Nanobody variants against an FMN-binding protein from Eubacteriales

The starting design was a nanobody that lay with its CDR3 along a strand of the target, a Eubacteriales FMN-binding protein. All structures and outcomes here were computed, not measured.

Target: MRGAYSIVKVEIKDGKIAQAEFLQYNADGTLKDENYGKESGDENYQKAQNALKSSEQYTKKLVETQNVDKVDAVSGATSSWNQFKEAAKNALAKAKK

Starting nanobody, numbered sequentially: QVQLVESGGGLVQPGGSLRLSCAASGFTISDSIMGWYRQAPGKQRELVARFIAGEFTDYADSVKGRFTISGDNAKNTVYLQMNSLKPEDTAVYYCNAELLVFRSDSDEDNYWGQGTQVTVSS

The two are predicted to dock like this:
């Protein structure tokens, strides 16, 4: 039922996306941080940390493009790319209300 | 206007239970990160539980298994069921709302209620 999930927070200024925050959570509700992947062995830990670091680009790309559909996937962070797009579209749809 | 109104606090014996309510207006709780925080005298305000985007929950380690956060989207209200209360749970409990999208020229980043006192006396 509930697994890992993500939230996008958006700051709007002068009708534009001024800043965005991509919050990625473990299934237990804790934020993914420097411990993400640690219990899975060194190789998996490095992959998890690299993916988390690479996914940080998505908020910057959203601010640069002003359009979720123009945010392209980053190598090593394709799973988070899908989650980012869904969360960002959901947040931005709420802003139009 | 965004408002958060807490209720349900009080005096209870150790091992007892209380249910806190936070009625929200001016926004929809499913569009935000709702939270319960608490602050004991002389201590920093600390996170107790979060109800995230109307679906997900998160708890501080000190309350896992004893407290349950939930929401009623139809009533736009978040609850904190507190069971097996201990003296160290004594604090003012605050409801917090963090909007997923905010306009920096017209919105606050975070909104707080006035708090409700919970006292667990031994």

In CDR3, L100, F102 and S104 paired backbone to backbone with target V10 and I12. Binder V101 packed between that strand and the helix carrying A91, and binder E98 formed a salt bridge with target K9. CDR2 rested on target R2, Y5 and I7, while CDR1 reached K94 and K97. Each mutant was compared with the best design so far, called the reference.

The F102L, S104F mutant was predicted to bind worse. Both CDR3 residues had paired with the target strand and packed on its E11, which S104 also hydrogen-bonded. No reliable pose emerged, and neither swap could be blamed individually.

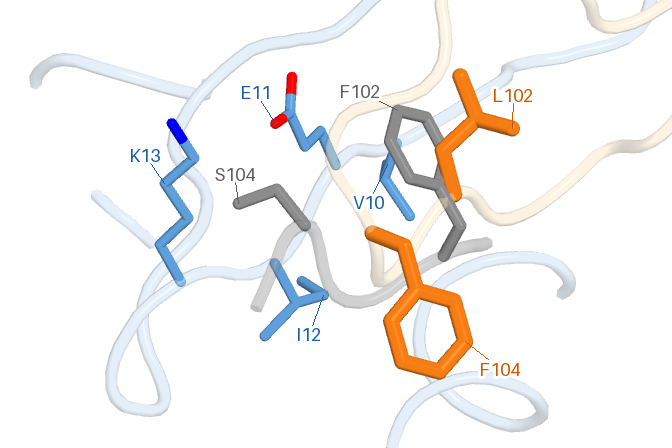
F102L and S104F near target V10, E11 and I12, with old side chains gray, new ones orange and target residues blue. Dashes in these pictures mark polar contacts in a single prediction; the text follows the consensus of the predictions, so the two can differ.

The L100V mutant was no different from the reference in predicted binding. Valine kept the backbone hydrogen bond to target V10 and packed on A91, while binder R103 lost contact with target I12. A smaller hydrophobic residue apparently sufficed.

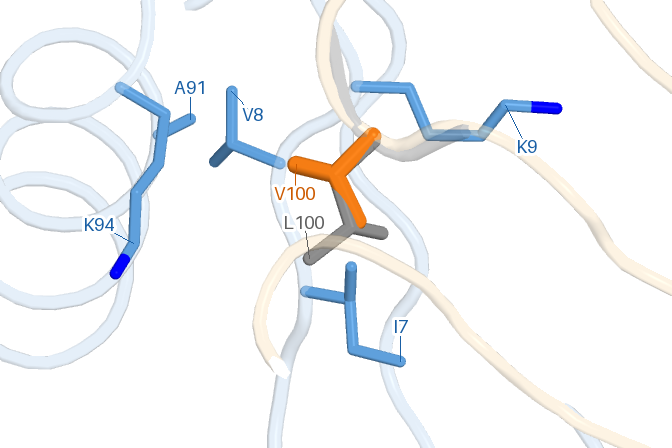
L100V near target I7, V8, A91 and K94.

For L100N, predicted binding was far weaker than that of the reference. The model could not place this mutant with confidence. Since valine had been tolerated, the likely problem was a polar amide in a spot suited to hydrocarbon.

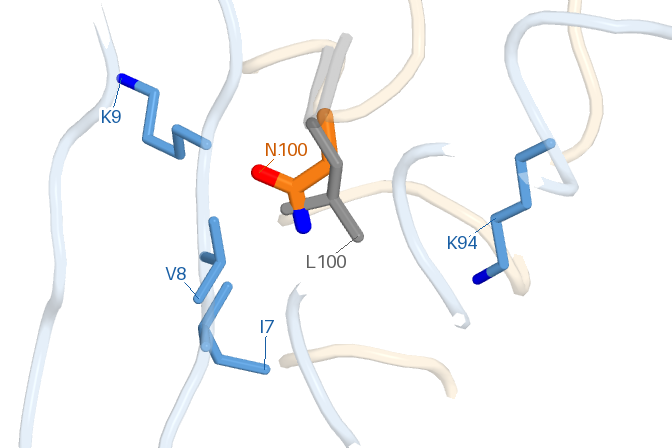
L100N, laid onto the earlier pose, near target I7, V8 and K94.

The I33N, F102H mutant was expected to bind far worse. I33 in CDR1 had made no consistent target contact, whereas F102 belonged to the strand pairing. Both swaps added polarity, but without a reliable pose their effects could not be separated.

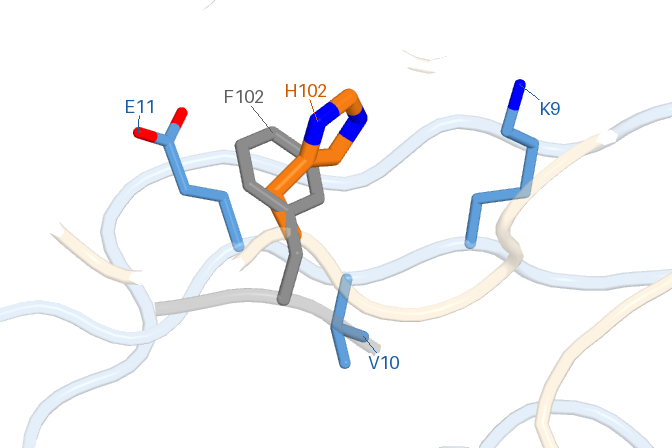
F102H near target K9, V10 and E11.

F56I left predicted binding about the same. In CDR2, isoleucine kept the packing on target R2 and Y5 and added G29. Binder A53 gained contact with Y5 and binder E55 a salt bridge to R2, perhaps offsetting the lost hydrogen bond between binder T57 and R2.

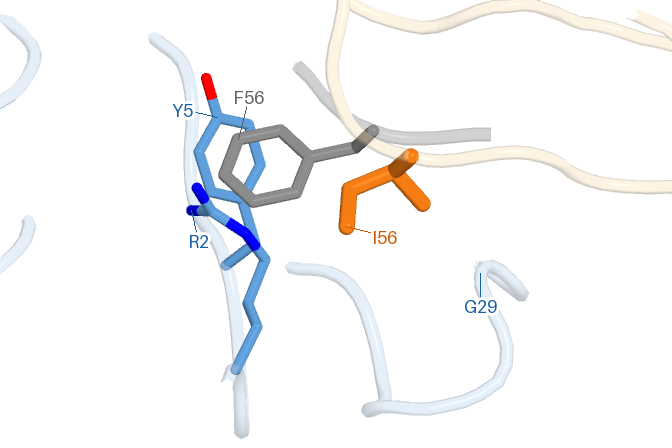
F56I near target R2, Y5 and G29.

With D109R, predicted binding was stronger, and this mutant became the reference. The CDR3 aspartate had grazed target K9, and the arginine grazed E21 instead. A positive charge may have suited the nearby target glutamates, though such faint contacts explained little.

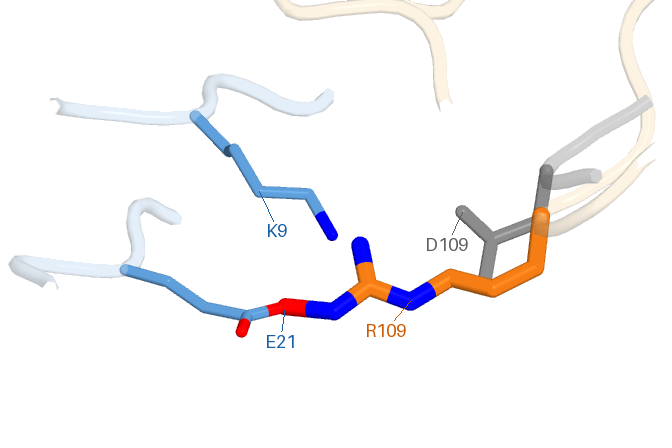
D109R near target K9 and E21.

The I52S, D58S mutant was predicted to bind better, and both CDR2 swaps were carried forward. S52 gave up the packing on target Y5 and only brushed I7, while S58 settled against G29, which aspartate had hardly reached. In CDR1, D31 gained a salt bridge to target K94 and I33 packed on K9. Closer approach to the G29 loop may have outweighed the lost packing.

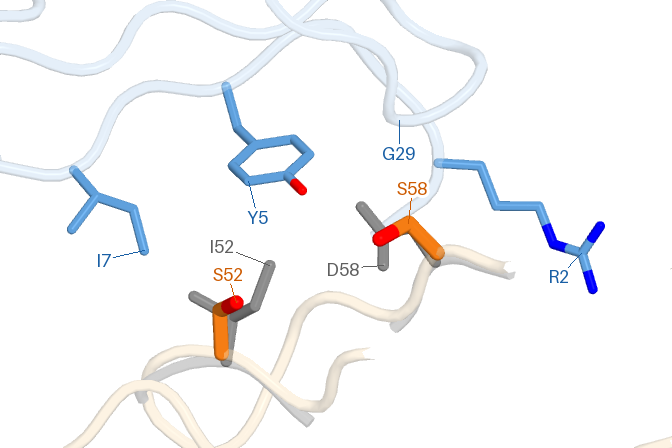
I52S and D58S near target Y5, I7 and G29.

The E55V mutant was a weaker predicted binder than the reference. The CDR2 glutamate had no stable contact, and valine gained a backbone hydrogen bond to target R2, but binder I33 left target K9. Removing a negative charge near R2 may have contributed.

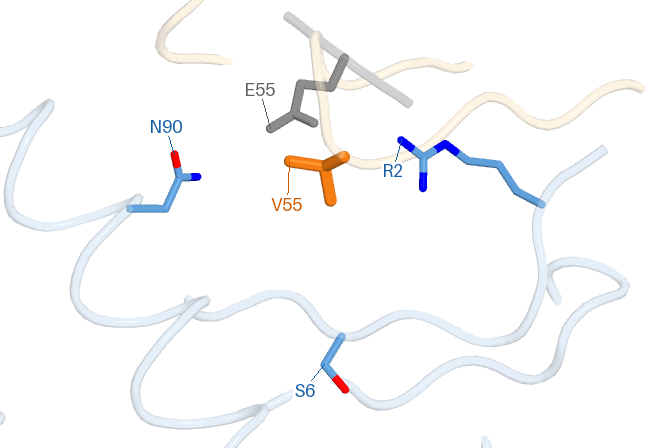
E55V near target R2, S6 and N90, with the old binder laid onto the new pose.

For E55V with R103Y, computed binding was weaker than that of the reference. V55 only skimmed target R2. In CDR3, Y103 kept the packing on target I12 but lost arginine's packing and hydrogen bond with K97. Because E55V had been unfavorable alone, the tyrosine's own effect remained unclear.

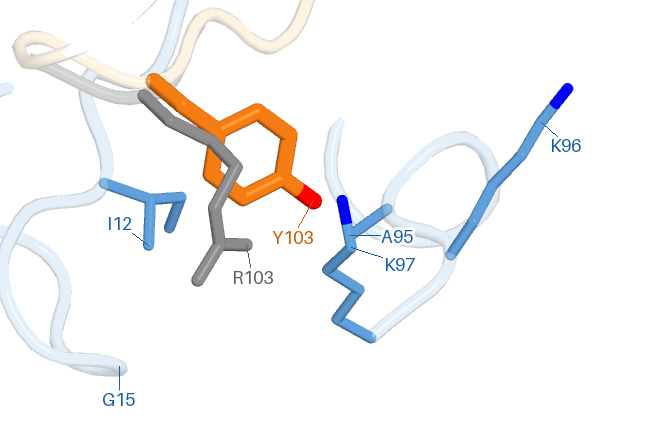
R103Y near target I12, K96 and K97.

The R103I, R109L mutant was expected to bind far worse. I103 lost target K97 and scarcely reached I12. L109 removed a like-charge encounter with target K9, but also the salt bridge that R109 by then made with E21. Either swap could have accounted for the drop.

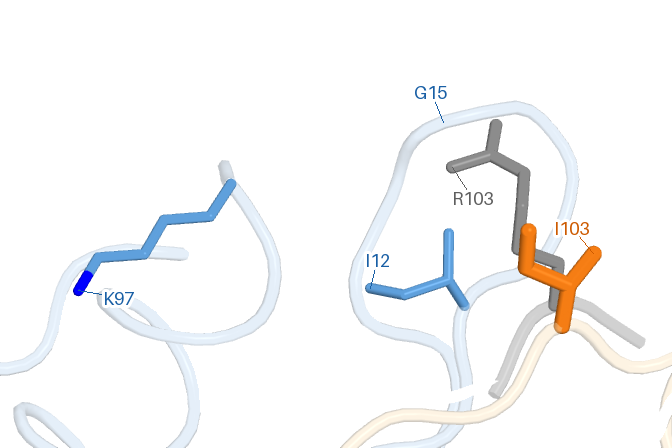
R103I near target I12, G15 and K97.

F56K with E98A gave a weaker predicted binder, in a different pose. Lysine lost the ring's packing on target Y5 and I7. Alanine lost the salt bridge to K9 and only brushed Y5, I7 and Y25. Removing these anchors together plausibly let the nanobody shift.

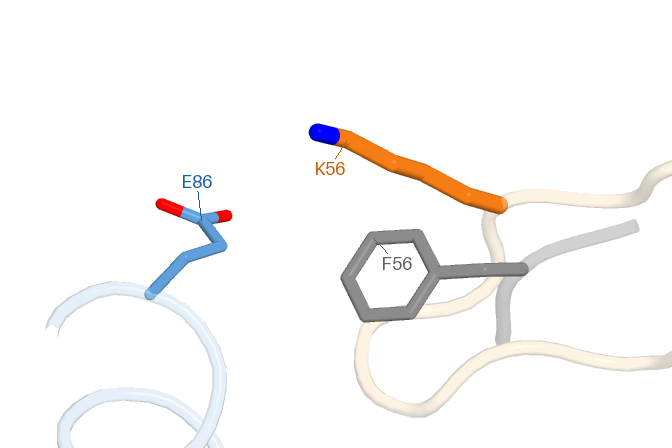
F56K near target E86, with the old binder laid onto the new pose.

For S52I with S106E, predicted binding was stronger, making this the new reference. The restored isoleucine packed on target Y5, I7 and Y25, where serine had only grazed I7. Binder E55 gained a hydrogen bond to Y5 and F56 reached Y25, although CDR3 lost some packing and the E21 salt bridge. Position 106 made no consistent contact before or after, so the contacts pointed toward I52 without isolating it.

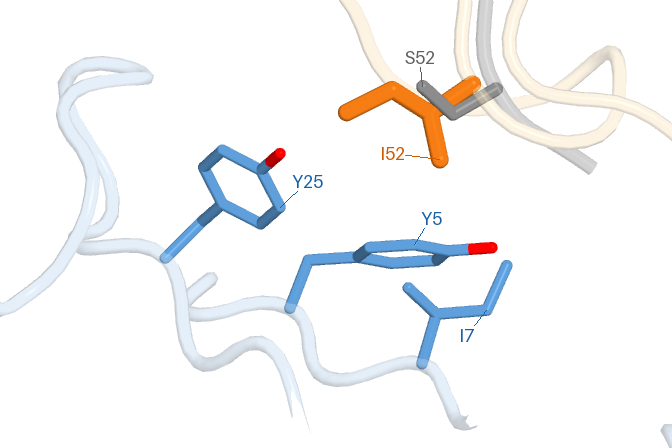
S52I near target Y5, I7 and Y25.

The S30E, E98W mutant was predicted to bind far worse. E30 in CDR1 gained a backbone hydrogen bond to target K94, while W98 packed on K9 but could not pair with its charge. Binder E55 and F56 turned toward target R2, losing Y5 and Y25 respectively. The missing salt bridge was a plausible but unisolated cause.

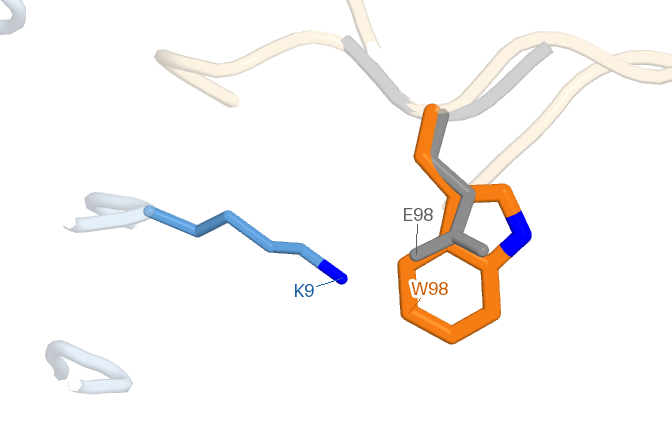
E98W beside target K9.

The S58T mutant matched the reference in predicted binding, and serine was retained. Threonine kept the packing on target G29 and added Y25, suggesting room for an extra methyl group but no clear benefit.

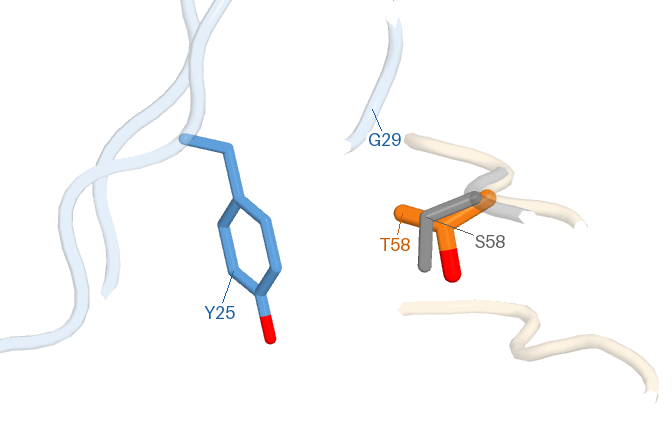
S58T near target Y25 and G29.

With F56V, computed binding was far weaker. Phenylalanine had spanned target Y5, Y25 and G29, but valine reached only Y5, and binder E55 lost its hydrogen bond there. Valine was probably too short. The similar isoleucine had been tolerated, but it still reached G29 and was tried before F56 engaged Y25.

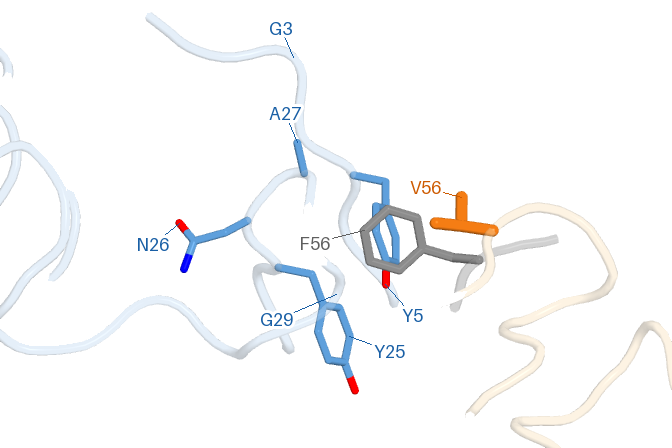
F56V near target Y5, Y25 and G29.

R103Y alone was predicted to bind better and became the reference. Arginine by then only grazed target I12, whereas tyrosine packed on I12 and K96 and hydrogen-bonded to the K96 backbone. Binder E106 gained a salt bridge to K96, and binder R50 a hydrogen bond to target Y25. The earlier loss with this swap may have reflected E55V or the different background.

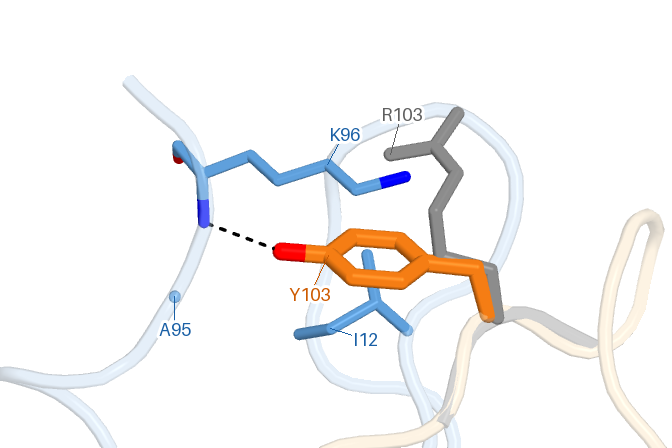
R103Y near target I12, A95 and K96.

The F56L, F102W mutant was a weaker predicted binder than the reference. Leucine kept target Y5, Y25 and G29, and tryptophan kept the strand pairing while adding packing on K9 and V10. However, binder R50 and E55 lost their hydrogen bonds to the target tyrosines, so broader CDR3 contact may have come at the expense of CDR2.

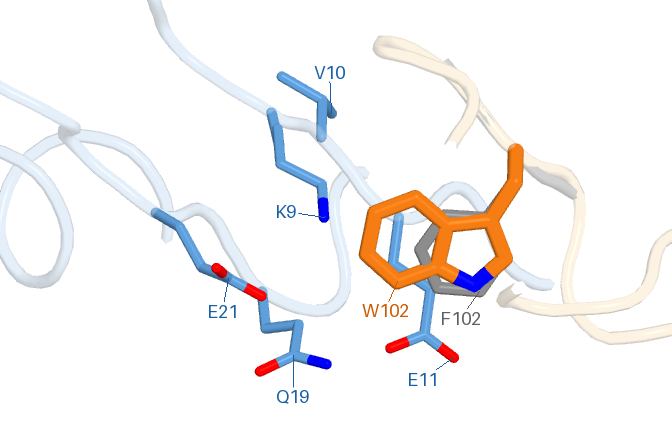
F102W near target K9, V10, E11 and E21.

For S58L, predicted binding was far weaker than that of the reference. Leucine still packed on target G29 but lost serine's hydrogen bond to its backbone, and the hydrogen bonds from binder R50 and E55 also disappeared. Given the tolerance of threonine, this loop seemed to favor a small hydroxyl side chain.

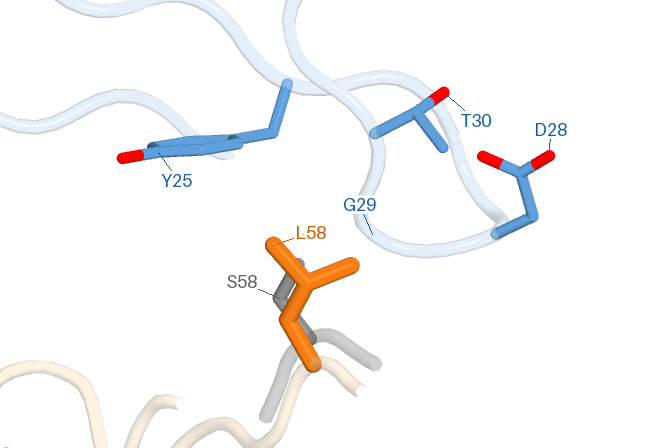
S58L near target Y25, D28 and G29.

The best design overall carried D58S, R103Y, S106E and D109R, with I52 restored. It was predicted to bind far better than the start, with a confidently modelled interface.

Final nanobody: QVQLVESGGGLVQPGGSLRLSCAASGFTISDSIMGWYRQAPGKQRELVARFIAGEFTSYADSVKGRFTISGDNAKNTVYLQMNSLKPEDTAVYYCNAELLVFYSDEDERNYWGQGTQVTVSS

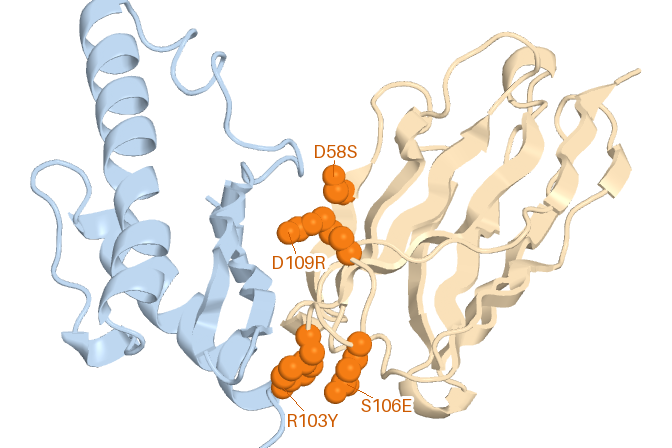
The final complex, with the target pale blue, the binder pale orange and side chains differing from the start as orange spheres.

The predictions favored a CDR3 paired with target V10 and I12, with a hydrophobic residue at binder position 100 and a tyrosine at 103 against target I12 and K96. Every mutant that replaced F102 or S104 fared worse, though always with a second swap. The favored charges were binder E98 facing target K9 and binder R109 near the target glutamates, finally pairing with E11. Binder E106 paired with target K96 but was never tested alone.

In CDR2, the predictions favored substantial hydrophobic side chains, I52 and F56, over the patch formed by target Y5, I7 and Y25. They also favored keeping E55, and serine or threonine at 58 against target G29. The swaps to avoid were asparagine at 100, valine at 55 or 56 and leucine at 58, and probably any that removed the charge at 98.